The target is cyclic pyranopterin monophosphate synthase from Geotalea uraniireducens: MSFNHFDEQGQAIMVDVSGKEPTLRTARAQAVVRLRPETLQAILDGRMTKGDVLGVARLAGIAAAKKTPELIPLSHPLAIHHAAVEFATDPETGEIAVTATVRAFERTGVEMEAMVSASVAALTVYDMCKGSDKGITIGQVALLYKEGGKSGVYRREEER

The starting design is a helical minibinder of 72 residues: MEEIDFLVEVMKKMGAPDWLLEQAQEVAENRAGLSEQEVDKLFNELVNKLAEEDPDDFPDIIKAYAEVFRAN

This is the structural model for those sequences.
């Protein structure tokens, strides 16, 4: 029971603005980058850019998750507990799947933070490689997974 | 040099707290006993901790990472 009605008595009160309590929120999003296979192989071979491209992109994605309210106007500032960026590469197709996972203890979900993180990491791959590969595309950006909200668990079904 | 080695050098350059630098160094020293996935997980955890120590300087962390990579 809230003591909100004791304002005249000088007691501090908590006002529940949203009707929601903080819970552990997790979201995972993916952005797909397509490069020429030889560009991706050069990244993986490490002669010039291996580790630097993916390492810088990982850091950029983590930073972007924490900066999401500055980029997405209606996103609330959130205290992000953890952001991670991982890469899956297919040298035969030149594809990089950039996957961002974000966790926070908050009143709202972190799906936008995950989406922004994957997108900025993908853009960073583009930026670092565009001098040698003009045809890079960033394709599907999609939410893969979220949990911890009133709506329960969301999982994207795999499509072929 | 691997991503964890570059992170250790970034932490030295940025003046990270000793406790955090020691954690990064332990991961770097013991990576032969860890899978790539385990190292990636620990790398992400260390980066998140570093960002918490200096939340407004994360762009400088990224620049330092790029500089350390070019120097090696």
């Amino acid at each position: 029971m809230s003591f909100n009605h004791f304002d005249e008595q000088g007691q501090a009160i908590m006002v529940d603005v949203s009707g929601k309590e903080p819970t552990l929120r997790t979201a995972r999003a993916q952005a797909v980058v397509r490069l020429r296979p030889e560009t991706l192989q050069a990244i993986l071979d490490g002669r010039m850019t291996k580790g630097d491209v993916l390492g810088v992109a990982r850091l950029a994605g983590i930073a972007a998750a924490k900066k999401t309210p500055e980029l997405i106007p209606l996103s609330h500032p959130l205290a992000i507990h953890h952001a991670a960026v991982e890469f899956a590469t297919d040298p035969e197709t030149g594809e990089i799947a950039v996957t961002a996972t974000v966790r926070a203890f908050e009143r709202t979900g972190v799906e936008m933070e995950a989406m922004v993180s994957a997108s900025v990491a993908a853009l960073t791959v583009y930026d670092m490689c565009k001098g040698s590969d003009k045809g890079i595309t960033i394709g599907q950006v999609a939410l893969l997974y979220k949990e911890g909200g009133k709506s329960g668990v969301y999982r994207r079904e795999e499509e072929r | 040099m691997e991503e964890i080695d570059f992170l250790v050098e970034v932490m030295k350059k940025m003046g990270a707290p000793d406790w955090l630098l020691e954690q990064a160094q332990e991961v770097a020293e013991n990576r032969a006993g860890l899978s790539e996935q385990e190292v990636d997980k620990l790398f992400n955890e260390l980066v998140n901790k570093l960002a918490e120590e200096d939340p407004d300087d994360f762009p400088d962390i990224i620049k330092a990472y790029a500089e350390v990579f070019r120097a090696n």

The site on the target spans a loop from Thr49 to Asp52, a helix from Leu54 to Lys67 that mixes nonpolar and positive side chains, and Ile80 with the strand from His81 to Glu86. Every structure and effect on binding here is a computed estimate, and none is measured. Each trial mutates the working design, meaning the best binder so far. At first this is the starting design, which cannot be placed on the target with confidence.

Problem: E3L in binder helix 1 and N48L in helix 3 replace polar residues whose contacts are unknown. May I ask whether this reduces the binder's predicted hold on the target?

Solution: No, the predicted hold is about the same, and neither mutation is kept. Placement remains uncertain, so contacts cannot explain the result.

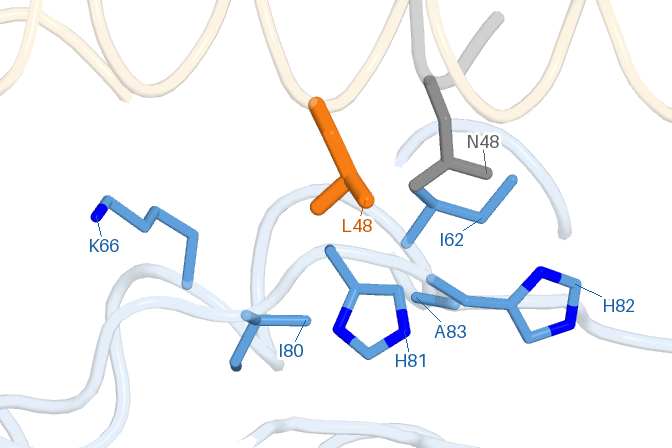
N48L is shown with the old side chain in gray, the new one in orange, and target residues including Ile62, Lys66 and His82 in blue. In every panel, a dashed line is a polar contact in that particular model; the text counts only contacts that most of the models share.

Problem: N44W and A51T enlarge two helix 3 residues with no established partners. Evaluate the pair: is the predicted binder better, worse or equivalent?

Solution: It is predicted to be worse, so both are dropped. Neither new side chain can be located reliably, leaving the cause open.

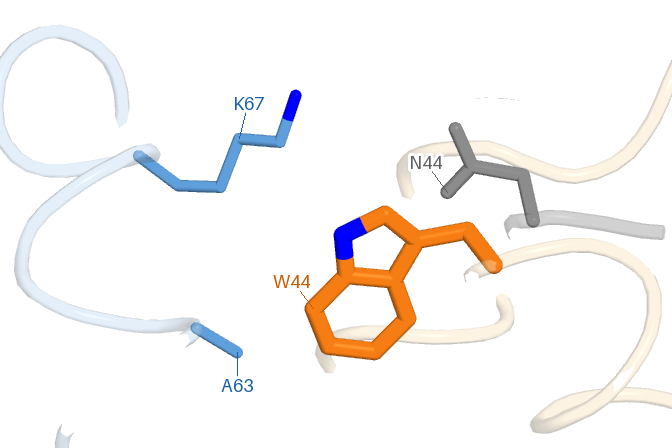
N44W is shown with target Ala63 and Lys67, the old binder overlaid on the new pose.

Problem: Y65T and F69G remove aromatic rings from helix 4, where contacts are also unresolved. Do they make the modelled binder stickier?

Solution: No, it is predicted to be about equally sticky, and the working design stands. There is still no dependable interface to interpret.

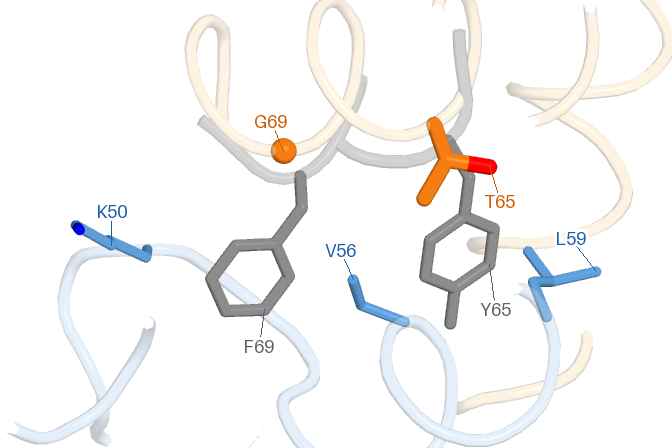
Y65T and F69G are shown with target Lys50, Val56 and Leu59, the old binder overlaid on the new pose.

Problem: N48S and F69A shorten side chains in helices 3 and 4, neither with known contacts. Is this variant predicted to bind less well than the working design?

Solution: No, it is expected to bind about as well, and it is not adopted. Contacts do emerge: binder Ser48 hydrogen-bonds to the backbone of target Ala83, and binder Ala69 grazes target Lys50, Gly51 and Val56. These may be too light to give an advantage.

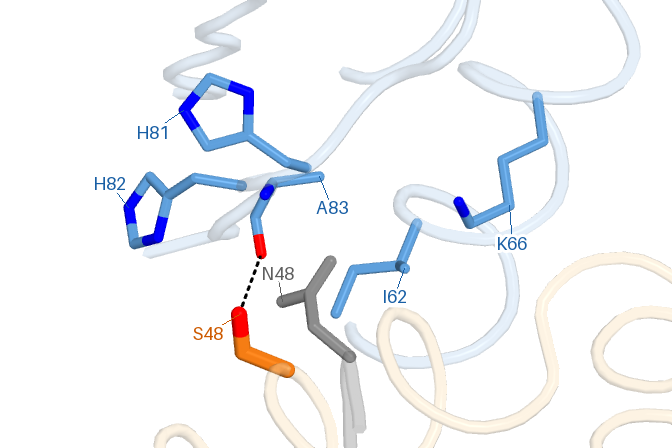
N48S is shown with target Lys66, His82 and Ala83.

Problem: E45L removes a charge from helix 3, and I62E adds one to helix 4. Neither old residue has a defined partner. Forgive the basic question, but what happens to predicted affinity?

Solution: Predicted affinity falls, and both mutations are discarded. With the binder's position unsettled, no contact accounts for the loss.

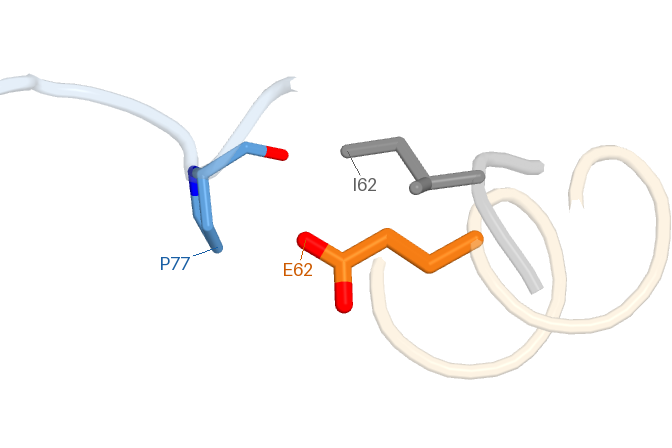
I62E is shown with target Pro77, the old binder overlaid on the new pose.

Problem: F58W and I62K put a larger ring and a positive charge on helix 4, replacing residues with undetermined contacts. Would the variant be expected to bind any differently?

Solution: Yes, it is predicted to bind more weakly and is set aside. Losing binder Ile62 may matter, as in the previous trial, but neither variant isolates it or docks reliably.

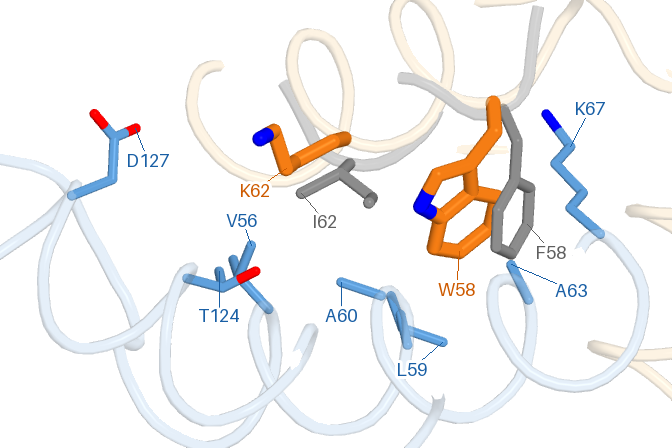
F58W and I62K are shown with target Leu59, Ala63 and Asp127, the old binder overlaid on the new pose.

Problem: N48T adds branching in helix 3, and F69R adds charge in helix 4. The old residues have no assigned contacts. If I may ask, does the predicted hold loosen?

Solution: Yes, the predicted hold is reduced, and the working design stays. The modelled arrangement is too uncertain to say why.

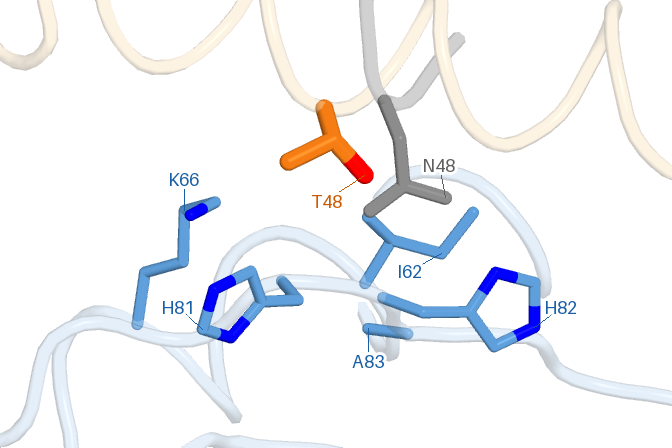
N48T is shown with target Ile62, His82 and Ala83.

Problem: I62L reshapes one helix 4 side chain, and Y65F takes the hydroxyl from another, both without known partners. Is the predicted binder better, worse or equivalent?

Solution: It is predicted to be worse, and neither is retained. The changes are chemically modest, and no trustworthy contacts explain their cost.

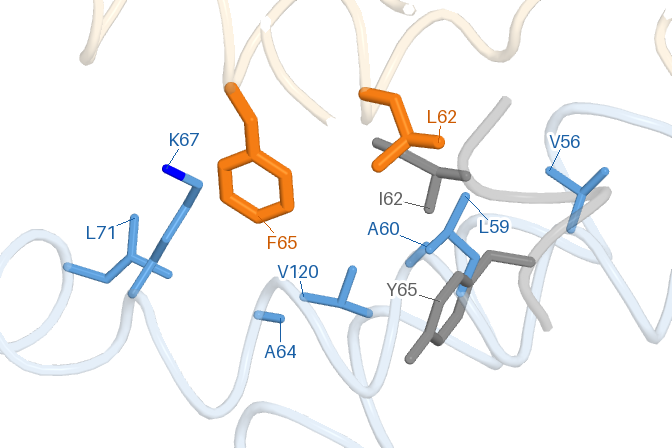
Y65F and I62L are shown with target Val56, Leu59 and Lys67, the old binder overlaid on the new pose.

Problem: A51F adds a ring to helix 3, while F69S swaps one on helix 4 for a small polar group. The old contacts are unknown. Is the modelled binder stickier?

Solution: Yes, it is predicted to be far stickier and becomes the working design. Binder Phe51 nestles against Leu59, Ile62, Ala63 and Lys66 on the target helix. Binder Ser69 meets target Gly51 and Asp52, hydrogen-bonding to the latter's backbone. The ring probably covers a nonpolar patch while serine fits close to the loop, though their contributions cannot be separated.

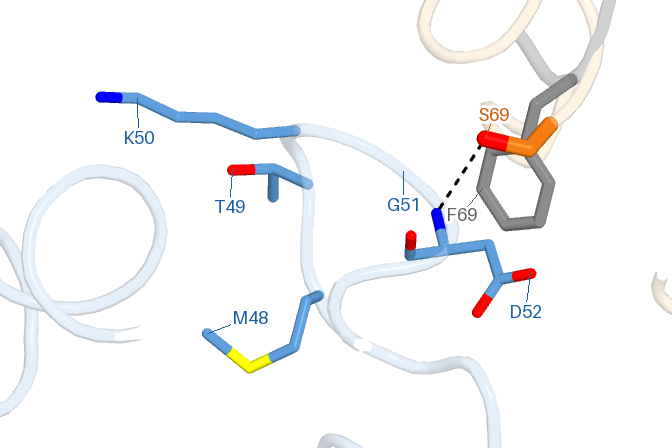
F69S is shown with target Lys50, Gly51 and Asp52.

Problem: A66G and S69K alter helix 4, where binder Ala66 brushes target Lys50, Gly51 and Val56, and binder Ser69 bonds to the loop backbone. Is this variant predicted to bind less well?

Solution: Yes, predicted binding is far weaker, so both are dropped. Binder Lys69 forms a salt bridge with target Asp52 but lacks the backbone bond, and binder Gly66 only skims target Val56. Hydrogen bonds appear elsewhere, yet binder Asn44 loses its bond to target Val85. The long lysine may shift the fit, and glycine may loosen the helix.

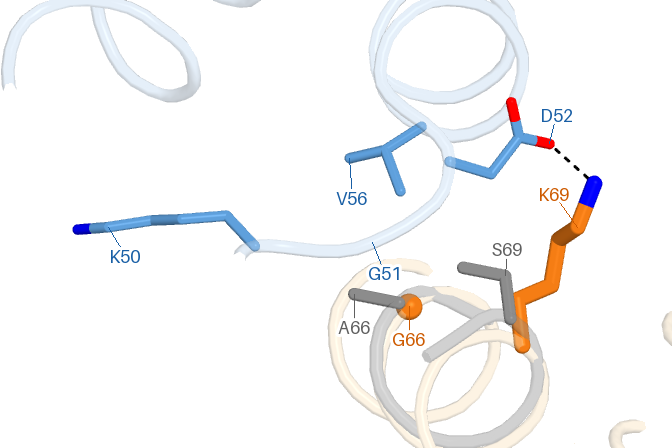
S69K and A66G are shown with target Lys50, Gly51, Asp52 and Val56.

Problem: D40Y replaces a helix 3 aspartate that pairs with target Arg58. Y65Q replaces a helix 4 tyrosine that hydrogen-bonds to target Asp52 and lies against Gly55, Val56 and Leu59. Put simply, what do they do to predicted affinity?

Solution: They greatly reduce predicted affinity and are not kept. The binder no longer has a reliable placement, plausibly because a salt bridge and broad ring packing disappear together. The earlier Y65T variant may have had no settled interface to lose.

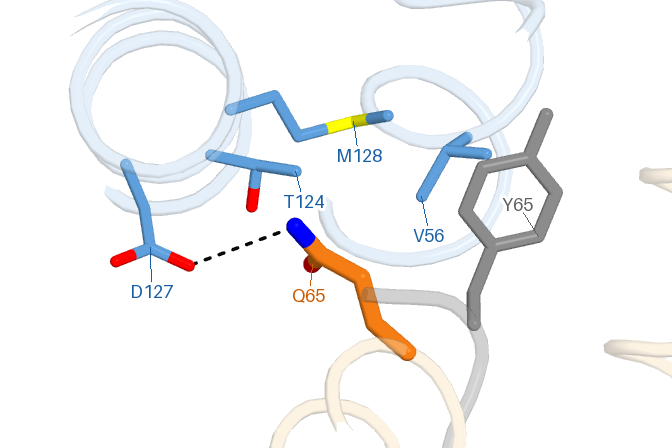
Y65Q is shown with target Val56, Thr124 and Asp127, the old binder overlaid on the new pose.

Problem: Consider N48V and R70S. Binder Asn48 rests on target His82 and hydrogen-bonds to Lys66 and the Ala83 backbone, while binder Arg70, on helix 4, leans on target Lys50. Would predicted binding differ?

Solution: Yes, it is predicted to be much weaker, and the working design stands. Binder Val48 makes only glancing contact with target Ile62, Ile80 and Ala83, while binder Ser70 bonds to the backbone of target Thr49. Valine's side chain cannot hydrogen-bond, which probably hurts in this settled interface, although losing the arginine may contribute.

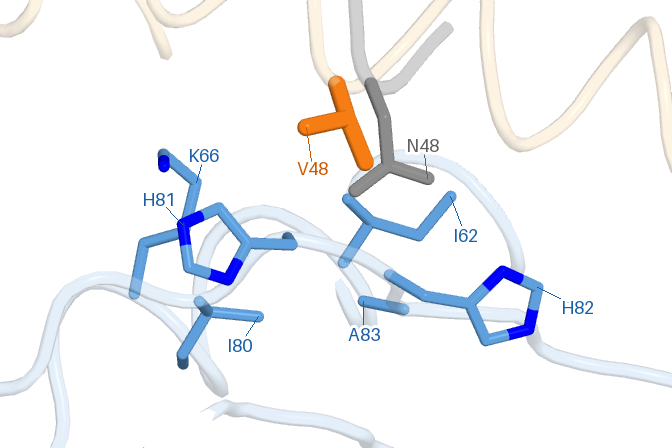
N48V is shown with target Ile62, Ile80 and Ala83.

Problem: F6R replaces a helix 1 ring lying against target Asp52, and E45D shortens a helix 3 residue that just reaches target His82. Might I ask whether the predicted hold is reduced?

Solution: No, the predicted hold becomes slightly firmer, and both mutations join the working design. Binder Arg6 forms a salt bridge with target Asp52, and binder Asp45 hydrogen-bonds to target His82. Either polar pairing could help, though packing also shifts, with binder Phe51 leaving target Leu59 and Ile62 for Lys67.

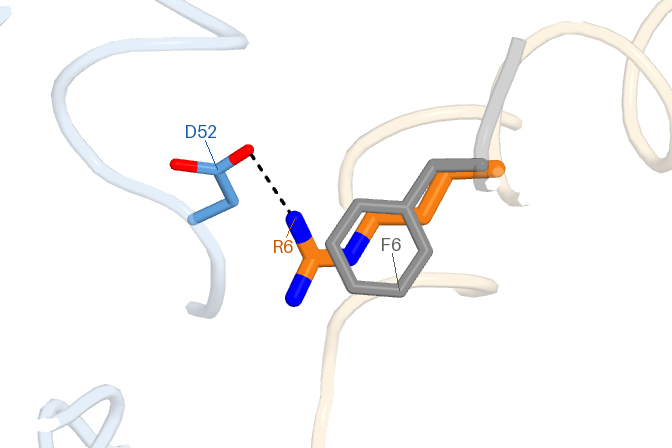
F6R is shown with target Asp52.

Problem: R6K and E52D preserve charge where binder Arg6 pairs with target Asp52 and binder Glu52, on helix 3, pairs with target Lys66. Evaluate the prediction: better, worse or equivalent?

Solution: Predicted binding is roughly equivalent, so the binder keeps Arg6 and Glu52. Both salt bridges survive, and binder Asn44 gains a hydrogen bond to target Arg58. Charge seems to matter more than exact shape here.

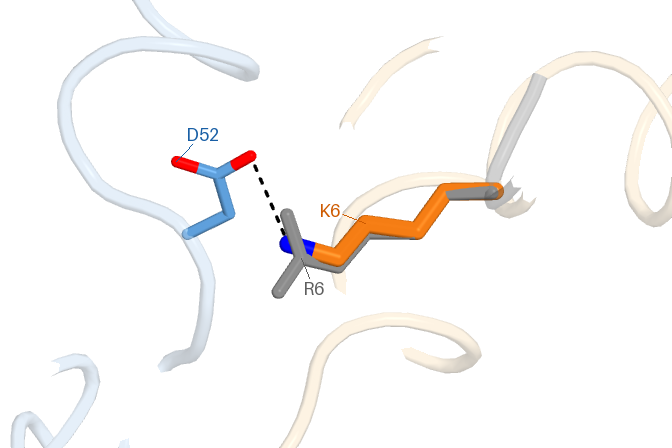
R6K is shown with target Asp52.

Problem: K41D reverses a helix 3 charge that has no lasting target contact. F58M replaces a helix 4 ring resting on target Leu59 and Ala63. Is the modelled binder stickier?

Solution: Yes, it is predicted to be slightly stickier, and both are carried forward. Binder Met58 lies along target Ala63, Lys66 and Lys67, while binder Phe51 returns from target Lys67 to Leu59 and Ile62. Flexible methionine may give that ring room. Binder Asp41 sits near the similarly negative target Glu86, which does not explain a gain, and neither mutation is tested alone.

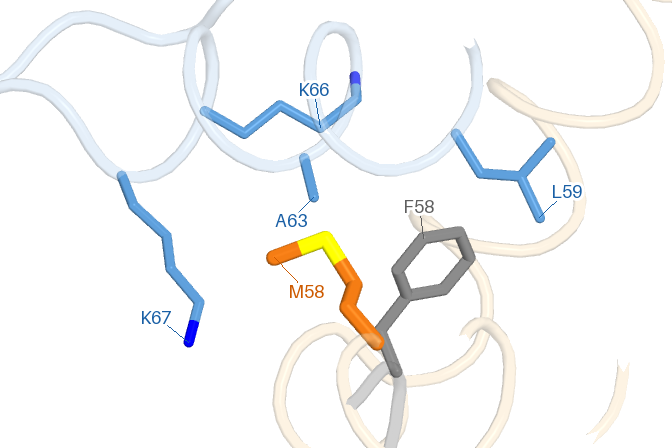
F58M is shown with target Leu59, Ala63, Lys66 and Lys67.

The best design overall carries F6R, K41D, E45D, A51F, F58M and F69S. It has a confidently modelled interface and is predicted to bind far better than the start: MEEIDRLVEVMKKMGAPDWLLEQAQEVAENRAGLSEQEVDDLFNDLVNKLFEEDPDDMPDIIKAYAEVSRAN

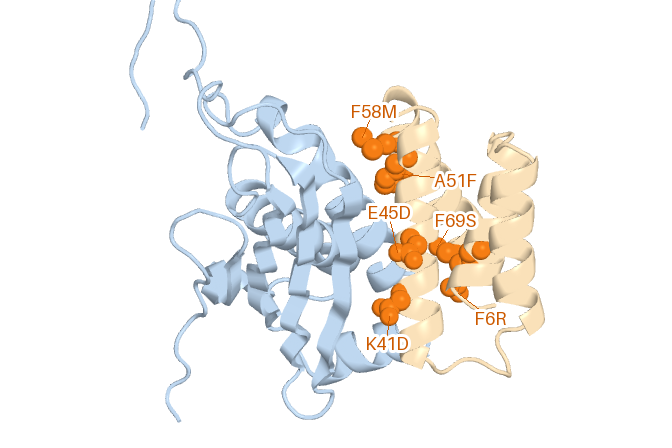
The final complex shows the target in pale blue and the binder in pale orange, with side chains that differ from the start as orange spheres.

Against this target, the predictions favor nonpolar cover for the helix around Leu59, Ile62 and Ala63, supplied by binder Phe51 together with Phe43, Val47, Met58 and Ile62. Around the target's Asp52 loop, they favor a small hydrogen-bonding residue at binder position 69, tyrosine at 65 and a positive charge at 6. The target strand is met by polar binder residues Asn44, Asp45 and Asn48, while acids at binder positions 40 and 52 pair with target Arg58 and Lys66.

Because the mutations come in pairs, advice on single positions is inferred. The predictions discourage long positive side chains at binder position 69, glycine at 66, valine or threonine at 48, replacing binder Ile62, and giving up Asp40 and Tyr65 together.